# Nanobody substitutions against bacterial 2-amino-4-hydroxy-6-hydroxymethyldihydropteridine pyrophosphokinase

Target sequence: MWTRCIIALGSNLGDKRTNLNYALDRLEETSHIRVETRSSYRETDPVGYVDQPRFLNAAALLSTRLSPVDLLGAMQKIEADMGRQRTVIWGPRTIDLDLLFYGDSVVNTLELVLPHPGIQERLFVLDPLVEIASEWIHPVYKKSVYELRQELIAWIIRHHGNRSADYADYRRL

Starting nanobody, numbered sequentially along the chain: QVQLQESGGGLVQPGGSLRLSCAASGSPSSIGVLGWYRQPPGKQREWVATIDIFGRTSYADSVKGRFAISRDNAKNTVYLQMNDLKPEDTAVYYCNAFSSNTRSWGQGTQVTVSS

All structures and effects described here are computed predictions, and none has been checked by experiment.

## The CDR2 tip and flanking loops

The starting nanobody is the first template, and the first mutant changes its Phe54 to Trp and Arg103 to Ser. Phe54 packs against target Gln120, Glu151, Leu152 and Trp155, while Arg103 only grazes target Thr109, Leu110 and Val113. The result is a large predicted loss, with no reliable pose. The indole may be too bulky for this site, although the loss of Arg103 could also contribute.

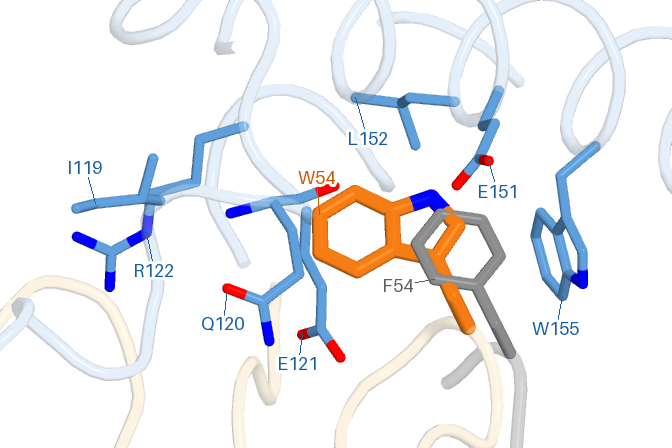
Phe54 to Trp, overlaid on the template pose near target Gln120, Glu151 and Trp155, with the old side chain gray, the new one orange and target residues blue. Here and below, any dashes link polar atoms that lie close in one sampled model; only those that persist from model to model count as bonds in the text.

The next mutant combines Phe54 to Pro with Phe98 to Asn, replacing the ring beside target Trp155 and a CDR3 ring that rests on target His116 and Pro117. A large loss is predicted, and the complex cannot be modelled with confidence. Both substitutions remove nonpolar surface, and proline may also distort CDR2.

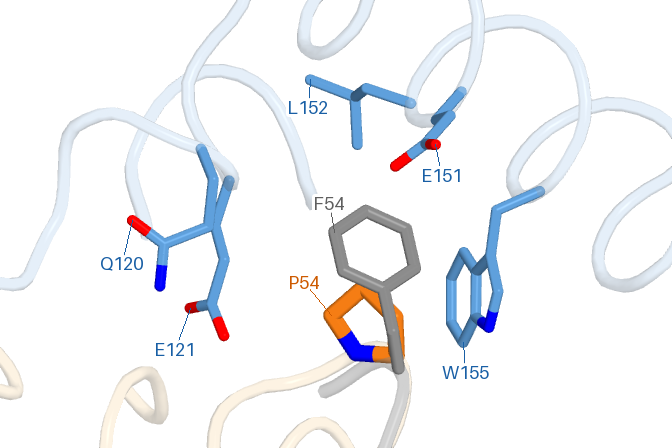
Phe54 to Pro, overlaid on the template pose beside target Gln120, Leu152 and Trp155.

Asp52 to Ala and Ile53 to Leu alter adjacent CDR2 residues. Asp52 hydrogen-bonds to target Gln120 and lies near the like-charged Glu121. Ile53 makes a backbone hydrogen bond to target Glu121 and packs on it, Trp155, Tyr170 and Leu173. The pair gives a large predicted loss and an uncertain pose. Any relief of charge repulsion seems outweighed by the missing Asp52 bond or the altered branching at position 53.

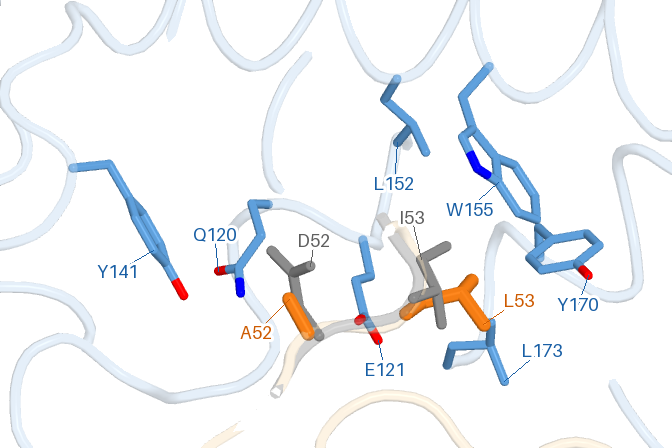
Asp52 to Ala and Ile53 to Leu, overlaid on the template pose near target Gln120, Glu121 and Trp155.

Pro28 to Leu changes a residue lying against target Trp90, and Phe98 to Gln again replaces the ring on target His116 and Pro117. This mutant shows a predicted loss, without a dependable pose. As with Asn, an amide at position 98 may be a poor partner for the two target rings, though its effect is not isolated.

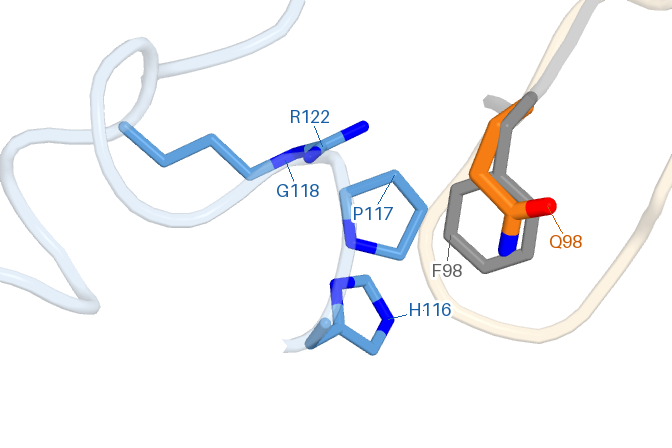
Phe98 to Gln beside target His116, Pro117 and Arg122.

Gly32 to Ile adds a side chain where CDR1 only brushes target Glu121 and Leu173, and Ile53 to Thr changes the residue against target Glu121 and Trp155. The predicted loss is large, and no convincing pose emerges. Threonine offers less hydrophobic surface, and position 32 may need the small size or flexibility of glycine.

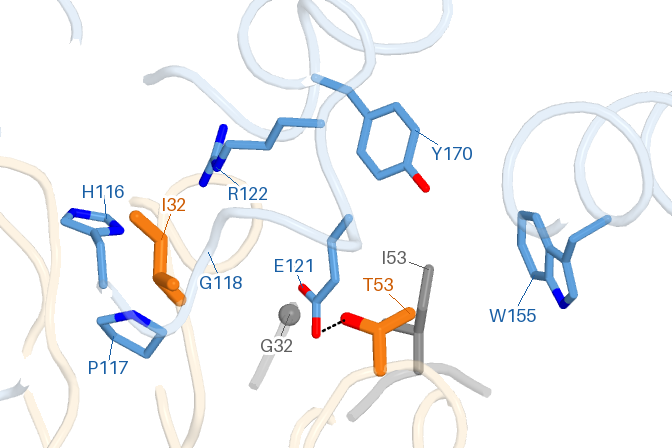
Gly32 to Ile and Ile53 to Thr near target Glu121, Arg122 and Trp155.

## Residues facing target Pro117 and Trp155

Ser30 to Gly and Val33 to Thr both fall in CDR1. Ser30 scarcely reaches target Leu173, whereas Val33 packs on target Pro117 and bonds to Glu121 through its own backbone. The mutant yields a predicted gain and becomes the template. Gly30 remains peripheral, while Thr33 keeps the backbone bond and adds hydrogen bonds to target Glu121 and the Pro117 backbone. A hydroxyl on a valine-sized residue plausibly satisfies these acceptors without crowding them, although Gly30 may share the credit.

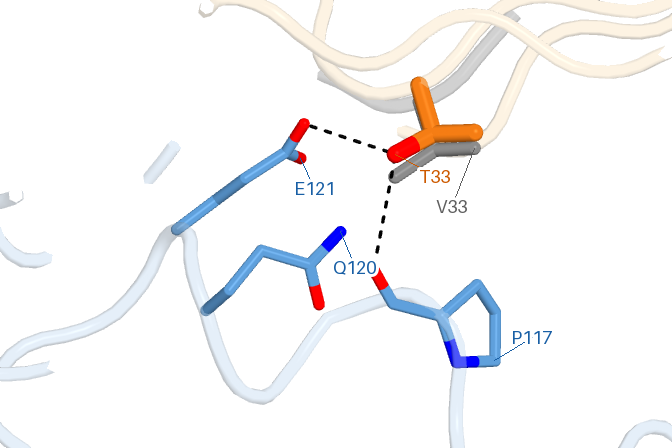
Val33 to Thr beside target Pro117, Gln120 and Glu121.

Phe54 to Ile is paired with Phe98 to Trp. In this template Phe54 packs on target Gln120, Leu152 and Trp155, and Phe98 on target His116, Pro117, Gly118 and Arg122. A gain is predicted, and both substitutions are carried forward. Ile54 packs only on target Trp155, and Trp98 on His116 and Pro117. Binder Asp52 and Arg56 pack on target Gln120, and Asp52 no longer sits close to Glu121. The substituted residues' narrower contacts do not explain the gain, which may reflect a better seating of CDR2.

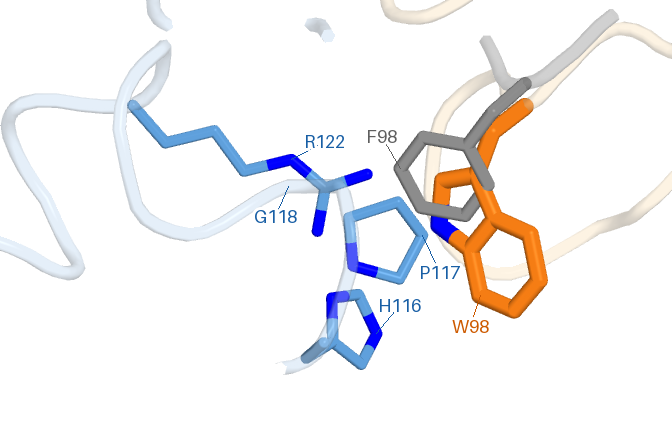
Phe98 to Trp beside target His116, Pro117 and Gly118.

Ile54 to Val shortens the contact with target Trp155, and Arg56 to Gly removes a side chain that packs on target Gln120 and Tyr141 and forms a salt bridge with Glu151, near the like-charged Lys143. Together they produce a large predicted loss and leave the pose unresolved. The missing salt bridge is a likely cause, possibly compounded by thinner packing at position 54.

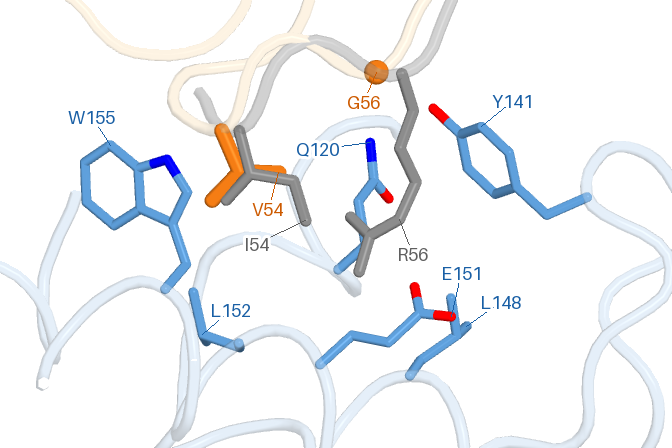
Ile54 to Val and Arg56 to Gly near target Tyr141, Glu151 and Trp155.

## CDR3 at target Asp98, and the neighbouring CDR1

Ser99 to Gln and Ser100 to Tyr enlarge two CDR3 residues. Both serines barely reach target Arg122, and Ser100 also skims target Arg172 and Leu173. This brings a predicted gain, making the mutant the new template. Gln99 has no persistent contact, but Tyr100 hydrogen-bonds to target Asp98 and packs on Asp98, His116, Gly118, Phe124 and Val125. Binder Gly30 gains a backbone bond to target Arg122 as binder Asn101 loses its bond there. Binder Trp98 leaves target His116, and binder Asp52 again approaches Glu121. Tyrosine probably helps by filling a partly hydrophobic pocket while offering a hydroxyl to its aspartate.

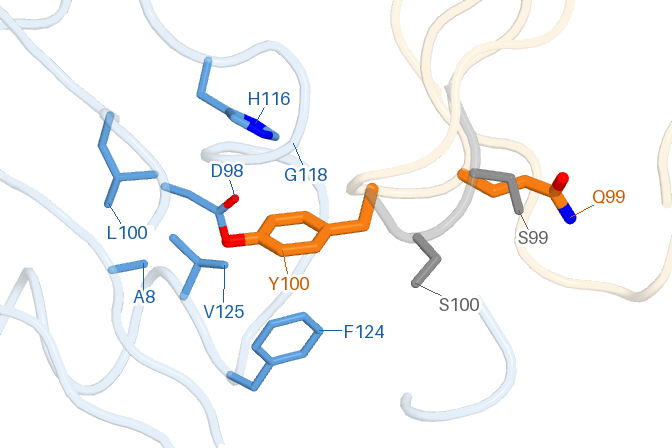
Ser99 to Gln and Ser100 to Tyr, with target Asp98, His116, Phe124 and Val125.

Gly32 to Lys places a positive charge at a position just touching target Glu121, while Arg56 to Asn removes one that pairs with target Glu151 beside Tyr141. The outcome is a large predicted loss with no trustworthy pose. Asparagine cannot form the salt bridge, and lysine may not fit at position 32 despite the nearby acid.

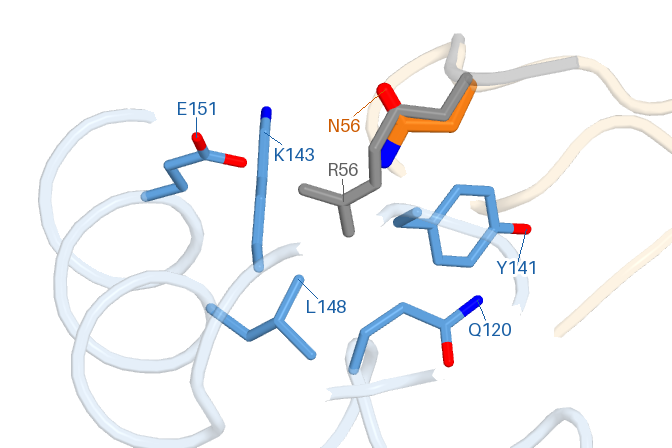
Arg56 to Asn, overlaid on the template pose near target Tyr141, Lys143 and Glu151.

The next substitutions are Thr33 to Trp and Asn101 to His. Thr33 hydrogen-bonds to target Glu121 and the Pro117 backbone, and Asn101 to target Asp98 and His116. The model predicts a large loss. Trp33 retains only the Pro117 packing and the backbone bond to target Glu121. His101 still bonds to target Asp98 and packs on Asp96, but loses His116, which binder Trp98 now touches. The added packing apparently cannot replace the lost hydrogen bonds.

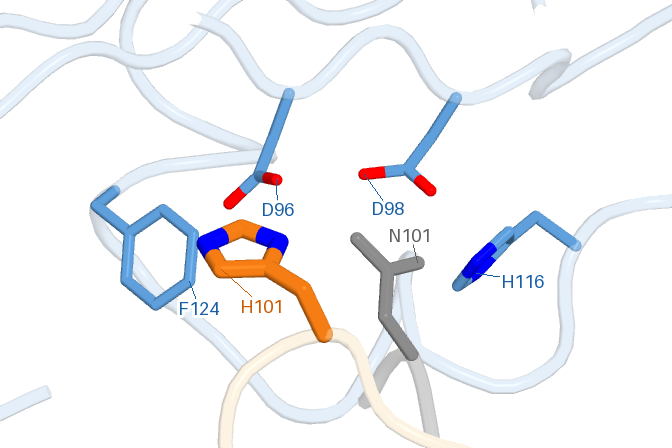
Asn101 to His beside target Asp96, Asp98 and His116.

Gly30 to Asp changes the residue whose backbone bonds to target Arg122, and Thr33 to Arg replaces the hydroxyl facing target Pro117 and Glu121. A large predicted loss follows. Asp30 packs on target Arg172 and loses the Arg122 bond. Arg33 keeps its backbone bond and Pro117 packing but forms no salt bridge with target Glu121. Binder Tyr100 gains packing on target Arg122, and binder Asp52 loses its packing on Gln120. Complementary charge seems a poor substitute for well-placed hydrogen bonds here.

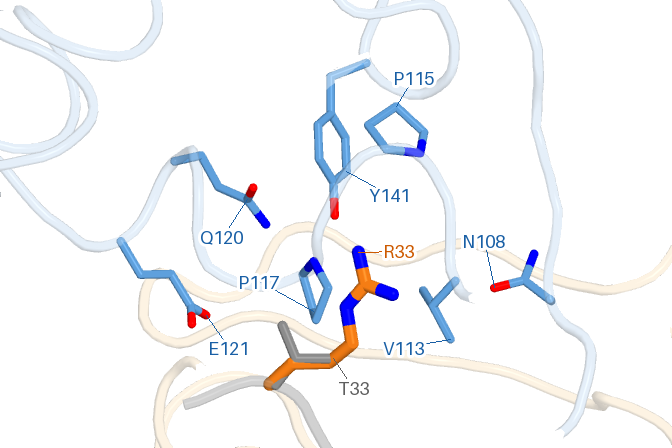
Thr33 to Arg near target Pro117, Gln120 and Glu121.

Tyr100 to Leu and Asn101 to Gln alter both residues that hydrogen-bond to target Asp98 and contact His116. The mutant registers a predicted loss. Leu100 bonds to target His116 through its backbone but packs only on Phe124. Gln101 bonds to target Asp96 and Asp98 and loses His116, and the bond from binder Gly30 to target Arg122 disappears. Leucine probably underfills the pocket that tyrosine occupies.

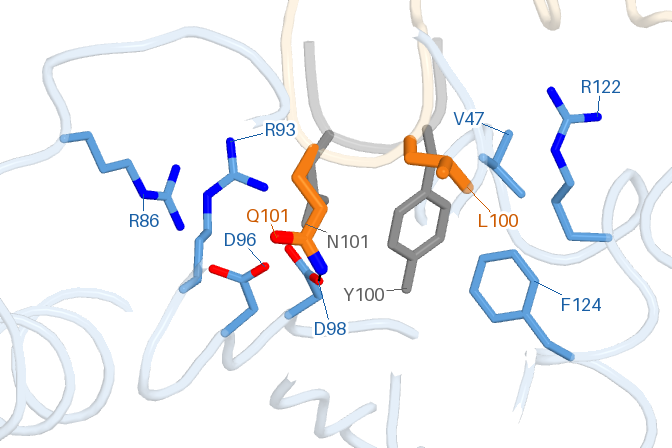
Tyr100 to Leu and Asn101 to Gln near target Asp96, Asp98 and Phe124.

## Contacts around target Glu151 and Leu110

Arg56 to Leu replaces the partner of target Glu151 and Tyr141, and Tyr100 to Phe removes the hydroxyl directed at target Asp98. The combination gives a large predicted loss. Leu56 still packs on target Tyr141, and Phe100 keeps the tyrosine's packing and adds a backbone bond to target His116. However, the salt bridge is gone, and neither Phe100 nor binder Asn101 bonds to target Asp98. With the packing preserved, the lost polar contacts are the likely cause.

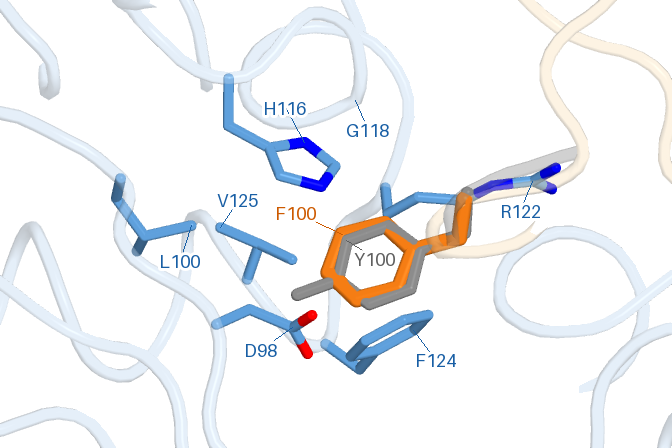
Tyr100 to Phe among target Asp98, His116, Phe124 and Val125.

Arg56 to Asn is now combined with Arg103 to Trp. In the template these arginines form the salt bridge with target Glu151 and a hydrogen bond to the target Leu110 backbone, respectively. Here the predicted loss is large, and the pose shifts. Asn56 only packs on target Tyr141, and Trp103 on Val113 and Pro117. Binder Trp98 moves from target Val113 to His116, and binder Gly30 and Tyr100 lose their bonds to target Arg122 and Asp98. The arginines may help hold the whole interface in register.

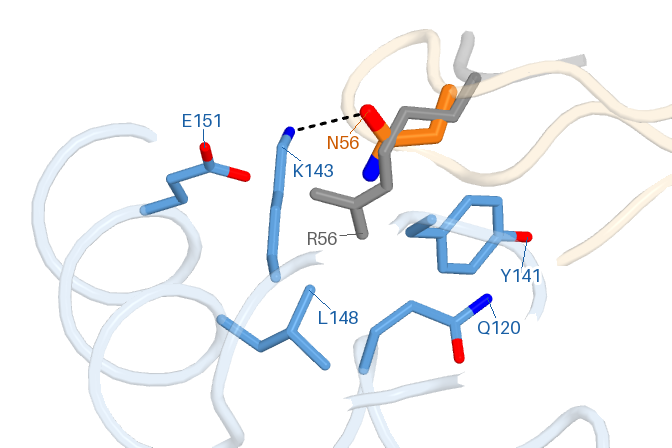
Arg56 to Asn beside target Tyr141, Lys143 and Glu151.

Ile53 to Tyr enlarges the residue on target Glu121 and Trp155, while Arg103 to Met removes the donor to the target Leu110 backbone. A loss is predicted. Tyr53 packs on target Trp155, Asp169, Tyr170 and Leu173, with a backbone bond to Glu121 and a bond to the Asp166 backbone. Met103 packs on target Val113, and two framework residues gain contacts. The hydrogen bond to target Gln120 passes from binder Asp52 to Thr33, while binder Gly30 and Arg45 lose target Arg122 and Leu110, respectively. The new contacts apparently do not compensate for those displaced.

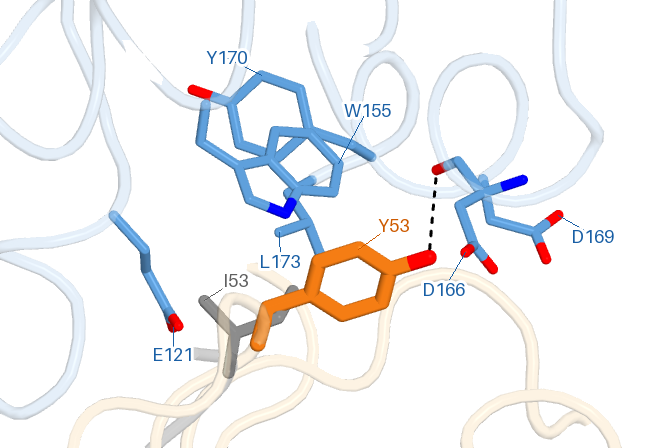
Ile53 to Tyr near target Glu121, Trp155, Asp166 and Tyr170.

Thr33 to Asn and Arg56 to Ser replace the residues bonded to target Pro117 and Glu121 and to target Glu151, respectively. The mutant incurs a large predicted loss and has no reliable pose. Both new residues are polar, but serine lacks the reach and charge of arginine, and asparagine may not reproduce the threonine geometry.

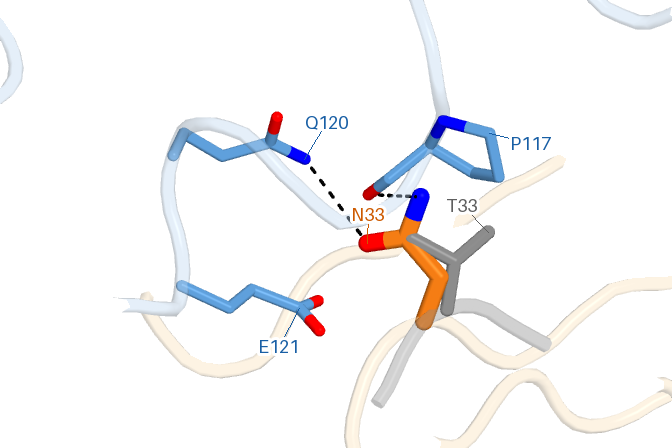
Thr33 to Asn beside target Pro117, Gln120 and Glu121.

Gly32 to Ile, at the edge of target Glu121, is paired with Arg103 to Leu, which changes the residue bonded to the target Leu110 backbone. The prediction is a large loss, with the pose undetermined. Leucine has no side-chain donor, and crowding at position 32 would fit all three mutants there, although none isolates it.

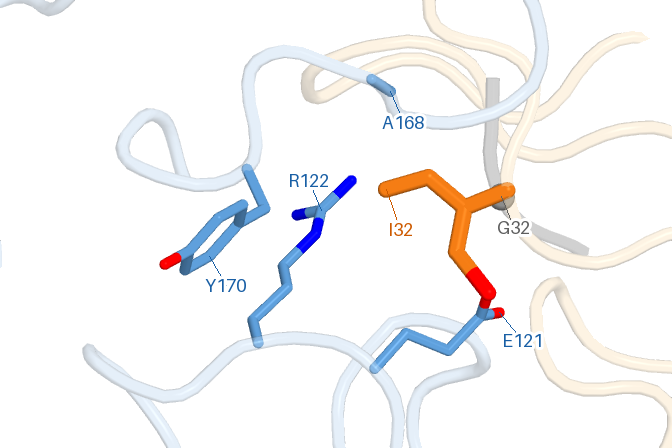
Gly32 to Ile near target Glu121, Arg122 and Tyr170.

## The interface as a whole

The best design carries Ser30 to Gly, Val33 to Thr, Phe54 to Ile, Phe98 to Trp, Ser99 to Gln and Ser100 to Tyr. It has a confidently modelled interface and a large predicted gain over the starting nanobody.

Final sequence: QVQLQESGGGLVQPGGSLRLSCAASGSPSGIGTLGWYRQPPGKQREWVATIDIIGRTSYADSVKGRFAISRDNAKNTVYLQMNDLKPEDTAVYYCNAWQYNTRSWGQGTQVTVSS

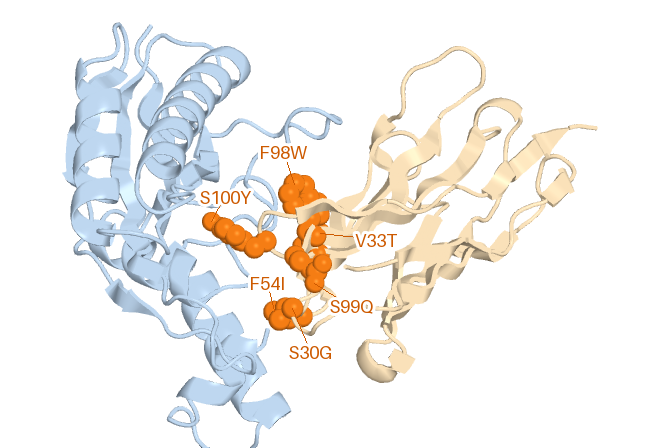
The final complex, with the target pale blue, the binder pale orange and side chains that differ from the start as orange spheres.

The predictions favor a binder that pairs precise polar contacts with fitted hydrophobic packing, although the paired substitutions leave individual contributions uncertain. In CDR1, they favor a small hydroxyl residue at position 33 for target Pro117 and Glu121, with glycines at 30 and 32. In CDR2, they favor Asp52 against target Gln120, isoleucines at 53 and 54 against target Trp155, and a long positive side chain at 56 for target Glu151.

In CDR3, the preferred residues are a large aromatic at 98 over target Pro117, tyrosine at 100 and asparagine at 101 for target Asp98 and His116, and arginine at 103 for the target Leu110 backbone. Framework Arg45, Trp47 and Trp105 complete the interface on target Asn108 and Leu110. The predictions argue against bulk at binder positions 32 and 33, amides at 98, removal of Arg56 or Arg103, and trading the bonds to target Asp98 for packing alone.